# Antibody recognition of Entomospira FabZ

The target is the 3-hydroxyacyl-ACP dehydratase FabZ from Entomospira.

Target sequence: MNNIEELIPHRKPFLMVDALTKADKDGCIGERTFHIEEFYFAGHFPEYPVVPGVLLVEALAQCGGAGAREAALVGDDQLFFLAQIESAKFRKQVRPGDTVRYEVTHLRAGGPLLKQSGKVFLGDEVAVEATWTCIAGPKLGS

Starting antibody Fv, with its heavy chain (HC) and light chain (LC) each numbered sequentially: VH: EVQLQQSGAELVKPGASVKLSCTASGFTIAGHFMHWVKQRPEQGLEWIGRIITYLGETKYDPKFQGKATITADTSSNTAYLQLSSLTSEDTAVYYCARLRPPAYWGQGTTLTVSS VL: DIVLTQSQKFMSTSVGDRVSVTCKASQNVKFAVAWYQQKPGQSPKALIYSASNRYSGVPDRFTGSGSGTDFTLTISNVQSEDLAEYFCQQYFSVIRTFGGGTKLEIK

Here is the predicted structure of the unmutated complex.
């Protein structure tokens, strides 16, 4: 339905973005619906399935990477690895069946670093806030 | 700087096969998607398919399933388009391209299928 | 397949004019649209990606707009070298499709 897998190297079962709905040099917006079949719900928690908060930070980073690539702020063949989470606040739980919106702001895009901040929205409410930095890794095909 | 250099014009008979080449300089195809596009005057630009070169994974427009085979050789930095069971409908200019920013197009290869 | 329709096959204009080339998608492609220029006898050249972002080196008189299903390439202050065919292309799907093209003639 969309080409998110051409923007980032992530694949099922560790792809946490369904689509981008906006991307430019200032930021991006993405969306995702979480399903009960996802691998981590069996263990987190068996009688109370919730998306692990750290995976929501991972999802924000995936969205930010896809958005930066769509906007040509980073090279199409450049891998980035999460190097630091400067802050994260977890305000609400995300459960199976929930659809979230990711809103990411690019704070620094250039050189070996990609620094971003973002929020995970559940409806009109903020579920997660984070600021993180990725660093450049090897280029694909190098 | 960056170039996609395509193989020369081809004149072939109906029923034959042909293999067109596209050699990149200024970047390594292994890290990129390589696309092939067909152009006939009355049909405009038609996307044939693409290869994710480092995976060898291909995707084709359904109209070209069974007609086109896209491959790549990373050691020679070259992408290929093979067309089989040629007919007059295959007479066209064929482009290879990198379609993500920065975008680059080859100069085109003219294929003529004539008896 | 996602069909892109450029309803105007031919357009004629004069130097200094403003023209708009339209492109309609058969389904929502968000912002994932590119525009290409092809001058006679040449390979296509990329103008716009993500509906509105110019590639490096593309003159400011080329602007892209739209989202969802309706997209427009606007050429302001048309120059004689803008004589070309213009194609839209969607990349929302892994199966890419092009519009049928719009030939711009300069009087």
């Amino acid at each position: 339905m969309n080409n998110i897998e051409e923007l980032i190297p992530h694949r099922k079962p560790f792809l946490m973005v369904d689509a981008l709905t906006k991307a430019d040099k200032d930021g991006c917006i993405g969306e995702r619906t979480f399903h009960i079949e996802e691998f981590y719900f069996a263990g987190h928690f068996p009688e109370y399935p919730v998306v692990p908060g750290v995976l929501l930070v991972e999802a924000l980073a995936q969205c930010g990477g896809a958005g930066a690539r769509e906007a040509a702020l980073v090279g199409d063949d450049q891998l980035f690895f999460l190097a630091q989470i400067e802050s994260a606040k977890f305000r609400k739980q995300v459960r199976p069946g929930d659809t979230v919106r990711y809103e990411v702001t690019h704070l620094r895009a250039g050189g070996p670093l990609l620094k971003q901040s973002g929020k995970v929205f559940l409806g009109d409410e903020v579920a997660v806030e984070a600021t993180w930095t990725c660093i450049a890794g090897p280029k694909l095909g190098s | 700087e960056v170039q996609l250099q395509q193989s020369g014009a081809e004149l072939v008979k109906p029923g034959a096969s042909v293999k067109l080449s596209c050699t990149a300089s200024g970047f390594t195809i292994a890290g990129h998607f390589m696309h092939w596009v067909k152009q006939r005057p009355e049909q405009g630009l038609e996307w044939i398919g693409r290869i994710i070169t480092y995976l060898g994974e291909t995707k084709y427009d359904p109209k070209f399933q069974g007609k086109a085979t896209i491959t790549a050789d990373t050691s020679s930095n070259t992408a290929y388009l093979q067309l089989s069971s040629l007919t007059s409908e295959d007479t066209a200019v064929y482009y290879c391209a990198r379609l993500r920013p920065p975008a680059y197009w080859g100069q085109g290869t003219t294929l003529t299928v004539s008896s | 397949d996602i069909v892109l329709t450029q309803s105007q096959k031919f357009m004629s204009t004069s130097v200094g004019d403003r023209v708009s080339v339209t492109c309609k998608a058969s389904q929502n492609v968000k912002f994932a649209v590119a525009w290409y220029q092809q001058k006679p006898g040449q390979s296509p050249k990329a103008l716009i990606y993500s509906a509105s972002n110019r590639y490096s080196g593309v003159p400011d008189r080329f602007t892209g707009s739209g989202s969802g299903t309706d997209f427009t390439l606007t050429i302001s202050n048309v120059q004689s070298e803008d004589l070309a065919e213009y194609f839209c292309q969607q990349y929302f799907s892994v199966i890419r499709t092009f519009g049928g093209g719009t030939k711009l003639e300069i009087k």

All structures and binding changes described here are computed predictions, not experimental observations.

## 1. HC Pro101 and LC Val94

Asparagine in place of HC Pro101, with glycine in place of LC Val94, renders the binder less sticky toward the target in the model. Pro101, in CDR-H3, rests against target Ala72, while Val94, in CDR-L3, only grazes target Asn2 and Glu6. The variant has no reliable docked arrangement. Both swaps could loosen their loops, but their effects cannot be separated.

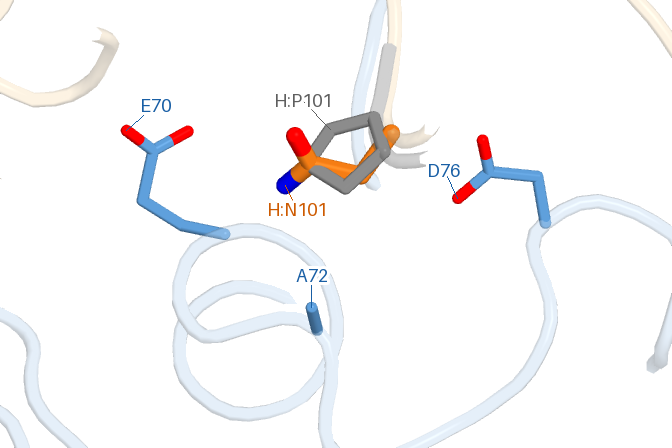
Asparagine in place of HC Pro101, with the old side chain gray, the new one orange, and target Glu70, Ala72 and Asp76 blue. These views use one predicted model apiece and draw its polar contacts as dashes; the text goes by what most predictions agree on, which may be fewer bonds.

## 2. HC Phe33

Owing to tyrosine in place of HC Phe33, the complex is predicted to weaken greatly. This CDR-H1 ring lies against Glu6 in a target helix, and the variant cannot be placed with confidence. Tyrosine adds only a hydroxyl, so the site may lack the room or the hydrogen-bonding geometry to accept it.

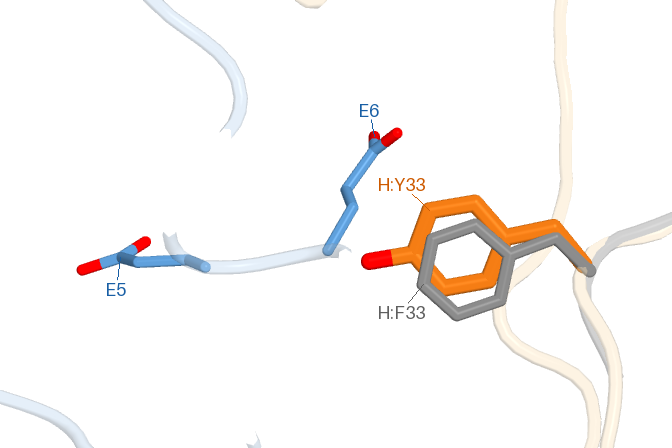
Tyrosine in place of HC Phe33, laid onto the earlier design's pose beside target Glu5 and Glu6.

## 3. LC Tyr49 and LC Ser93

There is reason to expect that histidine in place of LC Tyr49, with threonine in place of LC Ser93, makes binding much weaker. Tyr49, a framework residue, leans on target Ala71 and hydrogen-bonds to its backbone, whereas Ser93 in CDR-L3 just brushes target Met1. No dependable complex emerges. The shorter histidine may not reach that backbone, though the branched threonine could also disturb its own loop.

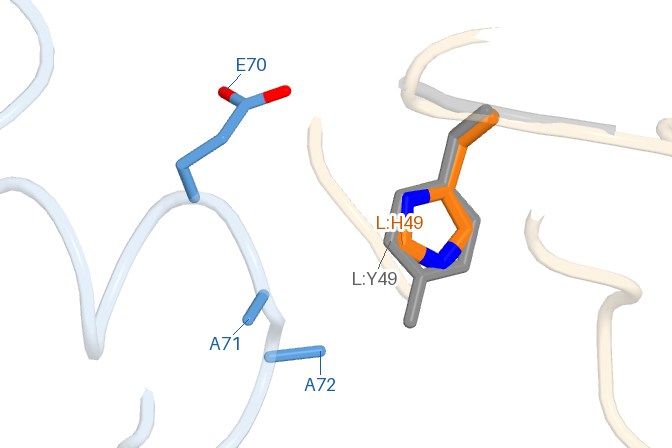
Histidine in place of LC Tyr49, laid onto the earlier design's pose near target Glu70, Ala71 and Ala72.

## 4. LC Lys30

For the variant with tyrosine in place of LC Lys30, the predicted affinity improves. Old and new side chains both lie against Thr21 on a target strand, but a ring offers a broader, more rigid surface than lysine, which may suit this spot. Beyond this CDR-L1 position, LC Tyr91 gains contact with target Met1, and LC Val94 with target Asn3. The variant becomes the parent sequence.

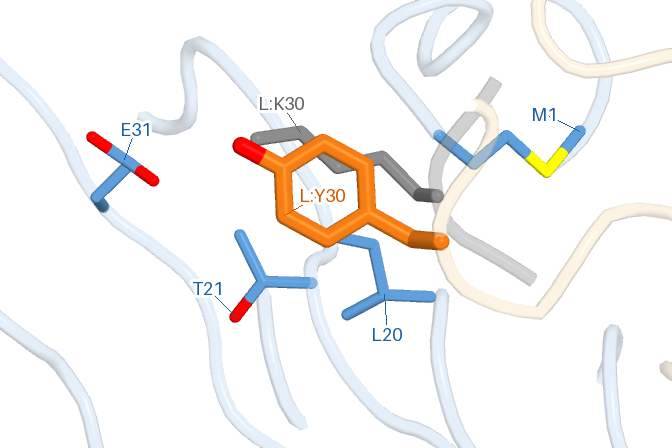
Tyrosine in place of LC Lys30, with target Met1, Leu20, Thr21 and Glu31.

## 5. HC Arg50 and LC Tyr30

Tyrosine in place of HC Arg50, with phenylalanine in place of LC Tyr30, is predicted to enhance affinity over the parent sequence. In CDR-H2, the salt bridge from Arg50 to target Glu6 gives way to a hydrogen bond and ring packing with the same residue. Phe30 keeps the contact with target Thr21.

CDR-L3 also shifts its grip. LC Phe92 makes a backbone hydrogen bond with target Asn3 and meets target Ala19. It and LC Tyr91 leave target Met1, while LC Val94 moves there from Asn3. Neither swap can be credited alone, and both are carried forward.

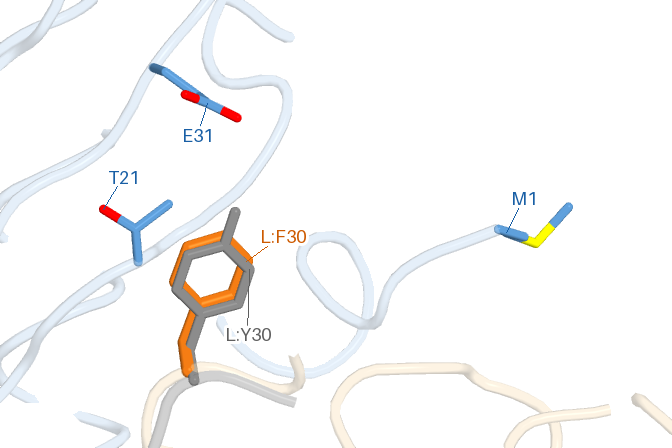
Phenylalanine in place of LC Tyr30, with target Met1, Thr21 and Glu31.

## 6. LC Ser50

Due to glutamine in place of LC Ser50, the modelled interaction is severely undermined. This CDR-L2 serine hydrogen-bonds to Glu70 in a target helix, and the variant finds no convincing fit. Glutamine can donate hydrogen bonds too, so its greater length is the likelier problem.

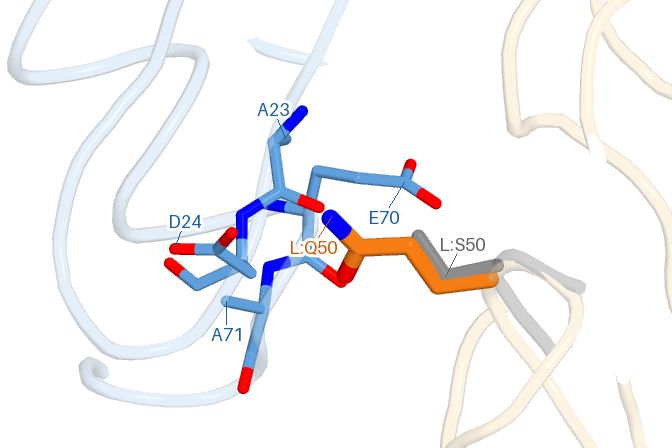
Glutamine in place of LC Ser50, laid onto the earlier design's pose near target Ala23, Asp24, Glu70 and Ala71.

## 7. HC Lys59 and LC Phe92

Phenylalanine in place of HC Lys59, with leucine in place of LC Phe92, renders the binder far less sticky in the prediction. Lys59, in CDR-H2, has no lasting target contact. Phe92 lies against target Asn2 and Ala19 and bonds backbone to backbone with Asn3. The variant's placement is uncertain. Leucine may fill the ring's space poorly, although an indirect effect from position 59 remains possible.

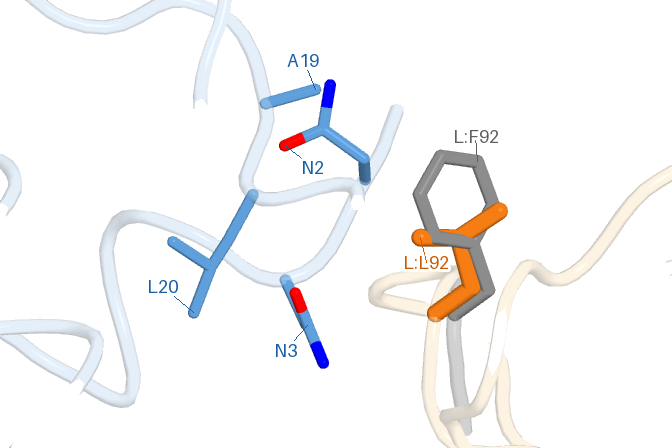
Leucine in place of LC Phe92, laid onto the earlier design's pose near target Asn2, Asn3, Ala19 and Leu20.

## 8. HC Tyr50 and LC Ala32

Owing to arginine in place of HC Tyr50, together with tyrosine in place of LC Ala32, the computed complex strengthens. Arg50 restores the salt bridge to target Glu6. Ala32, in CDR-L1, has no persistent contact, but Tyr32 reaches target Asn3, Leu20 and Glu70 and hydrogen-bonds to the Leu20 backbone, apparently filling unused space.

Elsewhere, HC Arg100 now packs against target Glu70 and LC Val94 against target Glu6, while LC Phe92 leaves target Ala19. The two swaps share the result, and both enter the parent sequence.

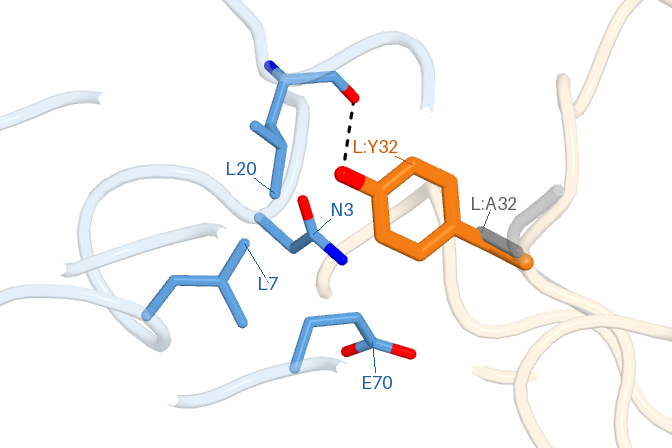
Tyrosine in place of LC Ala32, with target Asn3, Leu7, Leu20 and Glu70.

## 9. HC Arg100

Tyrosine in place of HC Arg100 is expected to make binding much weaker. From CDR-H3, the arginine forms salt bridges with target Glu70 and Asp76 and hydrogen-bonds to the backbone of target Arg69 and Glu70. The variant yields no trustworthy binding geometry. A neutral ring presumably cannot replace a positive charge and spread of donors in this acidic patch.

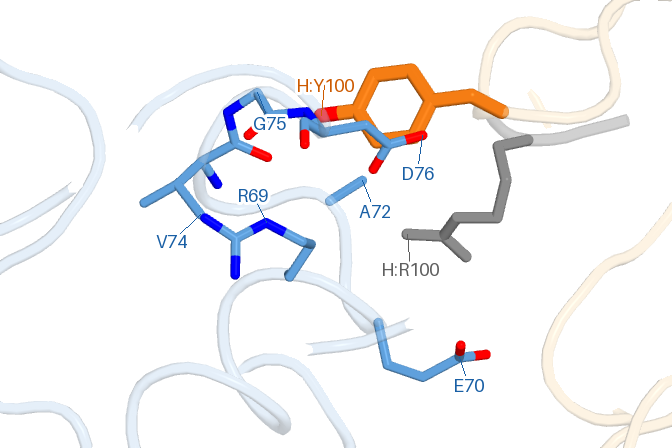
Tyrosine in place of HC Arg100, laid onto the earlier design's pose near target Arg69, Glu70, Ala72 and Asp76.

## 10. LC Tyr32

With asparagine in place of LC Tyr32, the predicted affinity declines. Asparagine merely skims target Asn3 and Glu70, and loses both the packing and the backbone hydrogen bond at target Leu20. This lone swap shows that the tyrosine contributes, probably through a bulk and reach that neither asparagine nor alanine supplies.

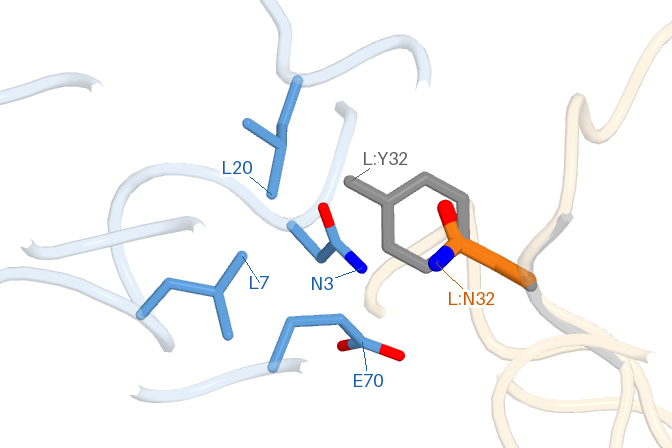
Asparagine in place of LC Tyr32, with target Asn3, Leu7, Leu20 and Glu70.

## 11. HC Phe33 and LC Ser50

Tyrosine in place of HC Phe33, with valine in place of LC Ser50, is predicted to reduce affinity sharply. The parent's residues engage target Glu6 and Glu70 respectively, but the variant has no credible docking. Valine lacks serine's hydroxyl and cannot keep its hydrogen bond. Tyr33 already fares very poorly alone in variant 2, however, so valine's own cost is unknown.

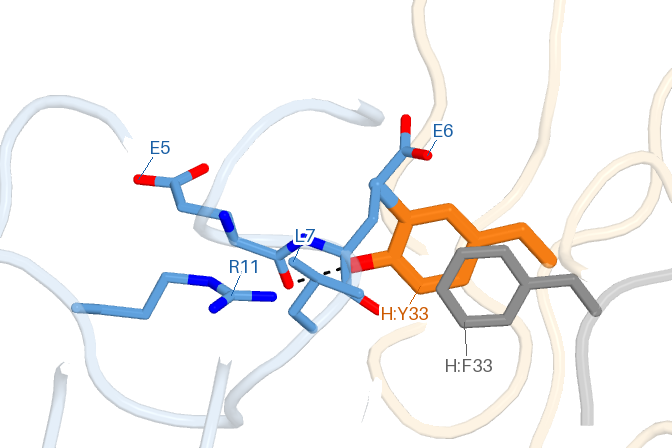
Tyrosine in place of HC Phe33, with target Glu5, Glu6, Leu7 and Arg11.

## 12. LC Ser93 and LC Val94

Due to glycine in place of both LC Ser93 and LC Val94, the predicted interaction is badly undermined. Ser93 makes only glancing contact, but Val94 packs against target Met1 and Glu6 and shares a backbone hydrogen bond with Met1. The glycines do little more than brush the target's N-terminal segment.

The losses spread: LC Tyr91 and Phe92 give up their backbone hydrogen bonds with target Asn3, and LC Tyr32 no longer packs against target Glu70. Adjacent glycines plausibly leave CDR-L3 too flexible to hold its shape.

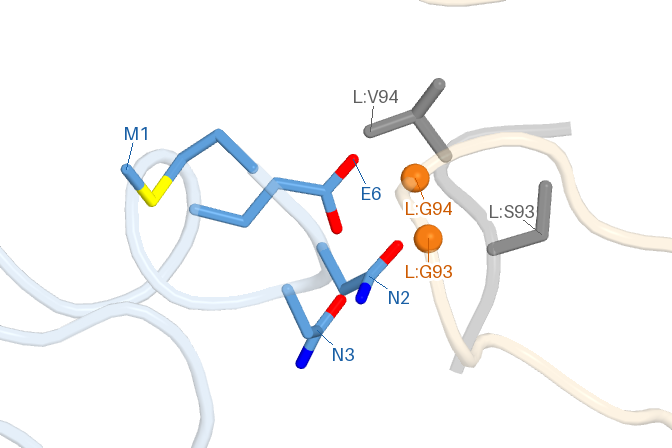
Glycine in place of LC Val94 and LC Ser93, with target Met1, Asn2, Asn3 and Glu6.

## 13. HC Leu55 and LC Phe30

Serine in place of HC Leu55, with tyrosine in place of LC Phe30, leaves the modelled binder about as sticky as before. Leu55, in CDR-H2, has a marginal contact with target Arg11 that serine does not sustain. Either ring at position 30 covers target Thr21, suggesting that the hydroxyl matters little, unless the two swaps offset each other. The parent sequence stays unchanged.

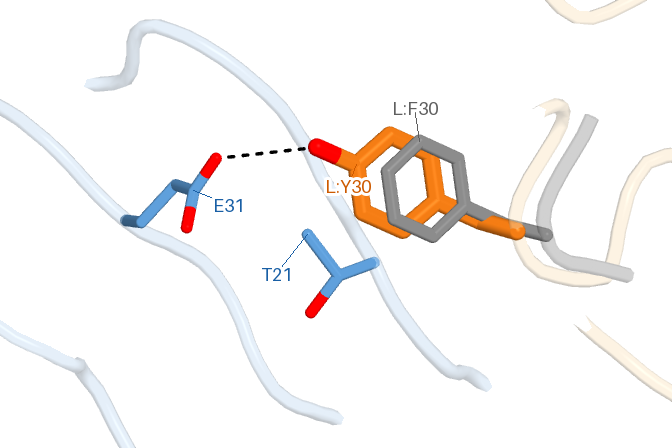
Tyrosine in place of LC Phe30, with target Thr21 and Glu31.

## 14. HC Tyr54 and LC Phe92

Owing to glycine in place of HC Tyr54 and glutamate in place of LC Phe92, the complex is expected to weaken markedly. Tyr54, in CDR-H2, rests on target Leu140, while Phe92 lies against target Asn2 and keeps its backbone bond with Asn3. The variant cannot be positioned reliably. Glycine removes a hydrophobic contact and glutamate brings negative charge to an already acidic surface, so either could be responsible.

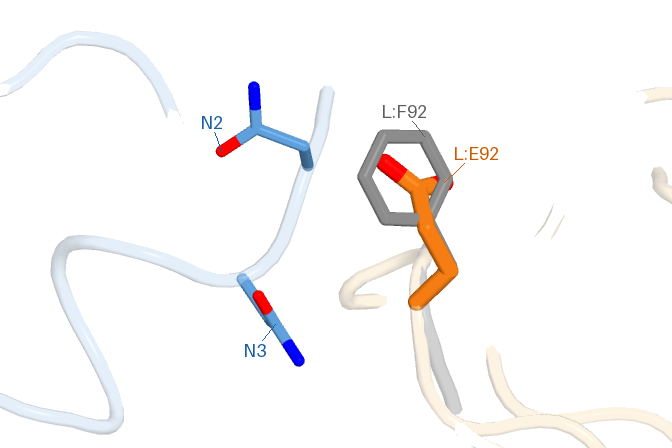
Glutamate in place of LC Phe92, laid onto the earlier design's pose beside target Asn2 and Asn3.

## The resulting design

Variant 8 is the best overall, with a confidently modelled interface and predicted binding far better than at the start. Because HC position 50 returns to arginine, its only net swaps are phenylalanine in place of LC Lys30 and tyrosine in place of LC Ala32.

Final sequence: VH: EVQLQQSGAELVKPGASVKLSCTASGFTIAGHFMHWVKQRPEQGLEWIGRIITYLGETKYDPKFQGKATITADTSSNTAYLQLSSLTSEDTAVYYCARLRPPAYWGQGTTLTVSS VL: DIVLTQSQKFMSTSVGDRVSVTCKASQNVFFYVAWYQQKPGQSPKALIYSASNRYSGVPDRFTGSGSGTDFTLTISNVQSEDLAEYFCQQYFSVIRTFGGGTKLEIK

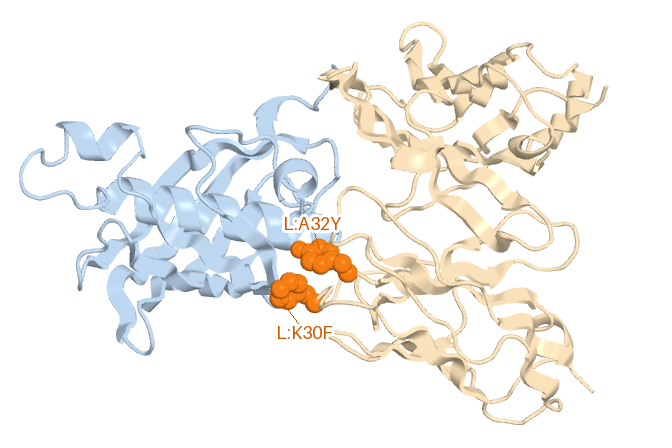
The whole final complex, with the target pale blue, the binder pale orange, and side chains that differ from the start as orange spheres.

## What FabZ asks of a binder

The predictions favor positive charge and well-placed hydrogen-bond donors opposite the target's acidic residues. HC Arg100 serves Glu70 and Asp76, and the small LC Ser50 and LC Tyr91 also bond to Glu70. Target Glu6 pairs with HC Arg50 and LC Arg96 and lies against HC Phe33, although tyrosine at HC 50 also appears workable.

Along the target strand from Leu20 to Ala23, the predictions favor aromatic side chains: phenylalanine or tyrosine at LC 30, the existing LC Phe31, and a tyrosine at LC 32 that reaches the Leu20 backbone. The target's N-terminus seems to need a firm CDR-L3, with LC Phe92 and Val94 supplying packing and backbone hydrogen bonds.

The swaps most clearly disfavored are tyrosine at HC 33 or HC 100, glutamine at LC 50, asparagine at LC 32, and paired glycines in CDR-L3. HC Tyr54, HC Pro101, LC Tyr49 and LC Phe92 are also prudent to keep, though each is changed only alongside another residue, and Tyr49 is not among the final design's contacts.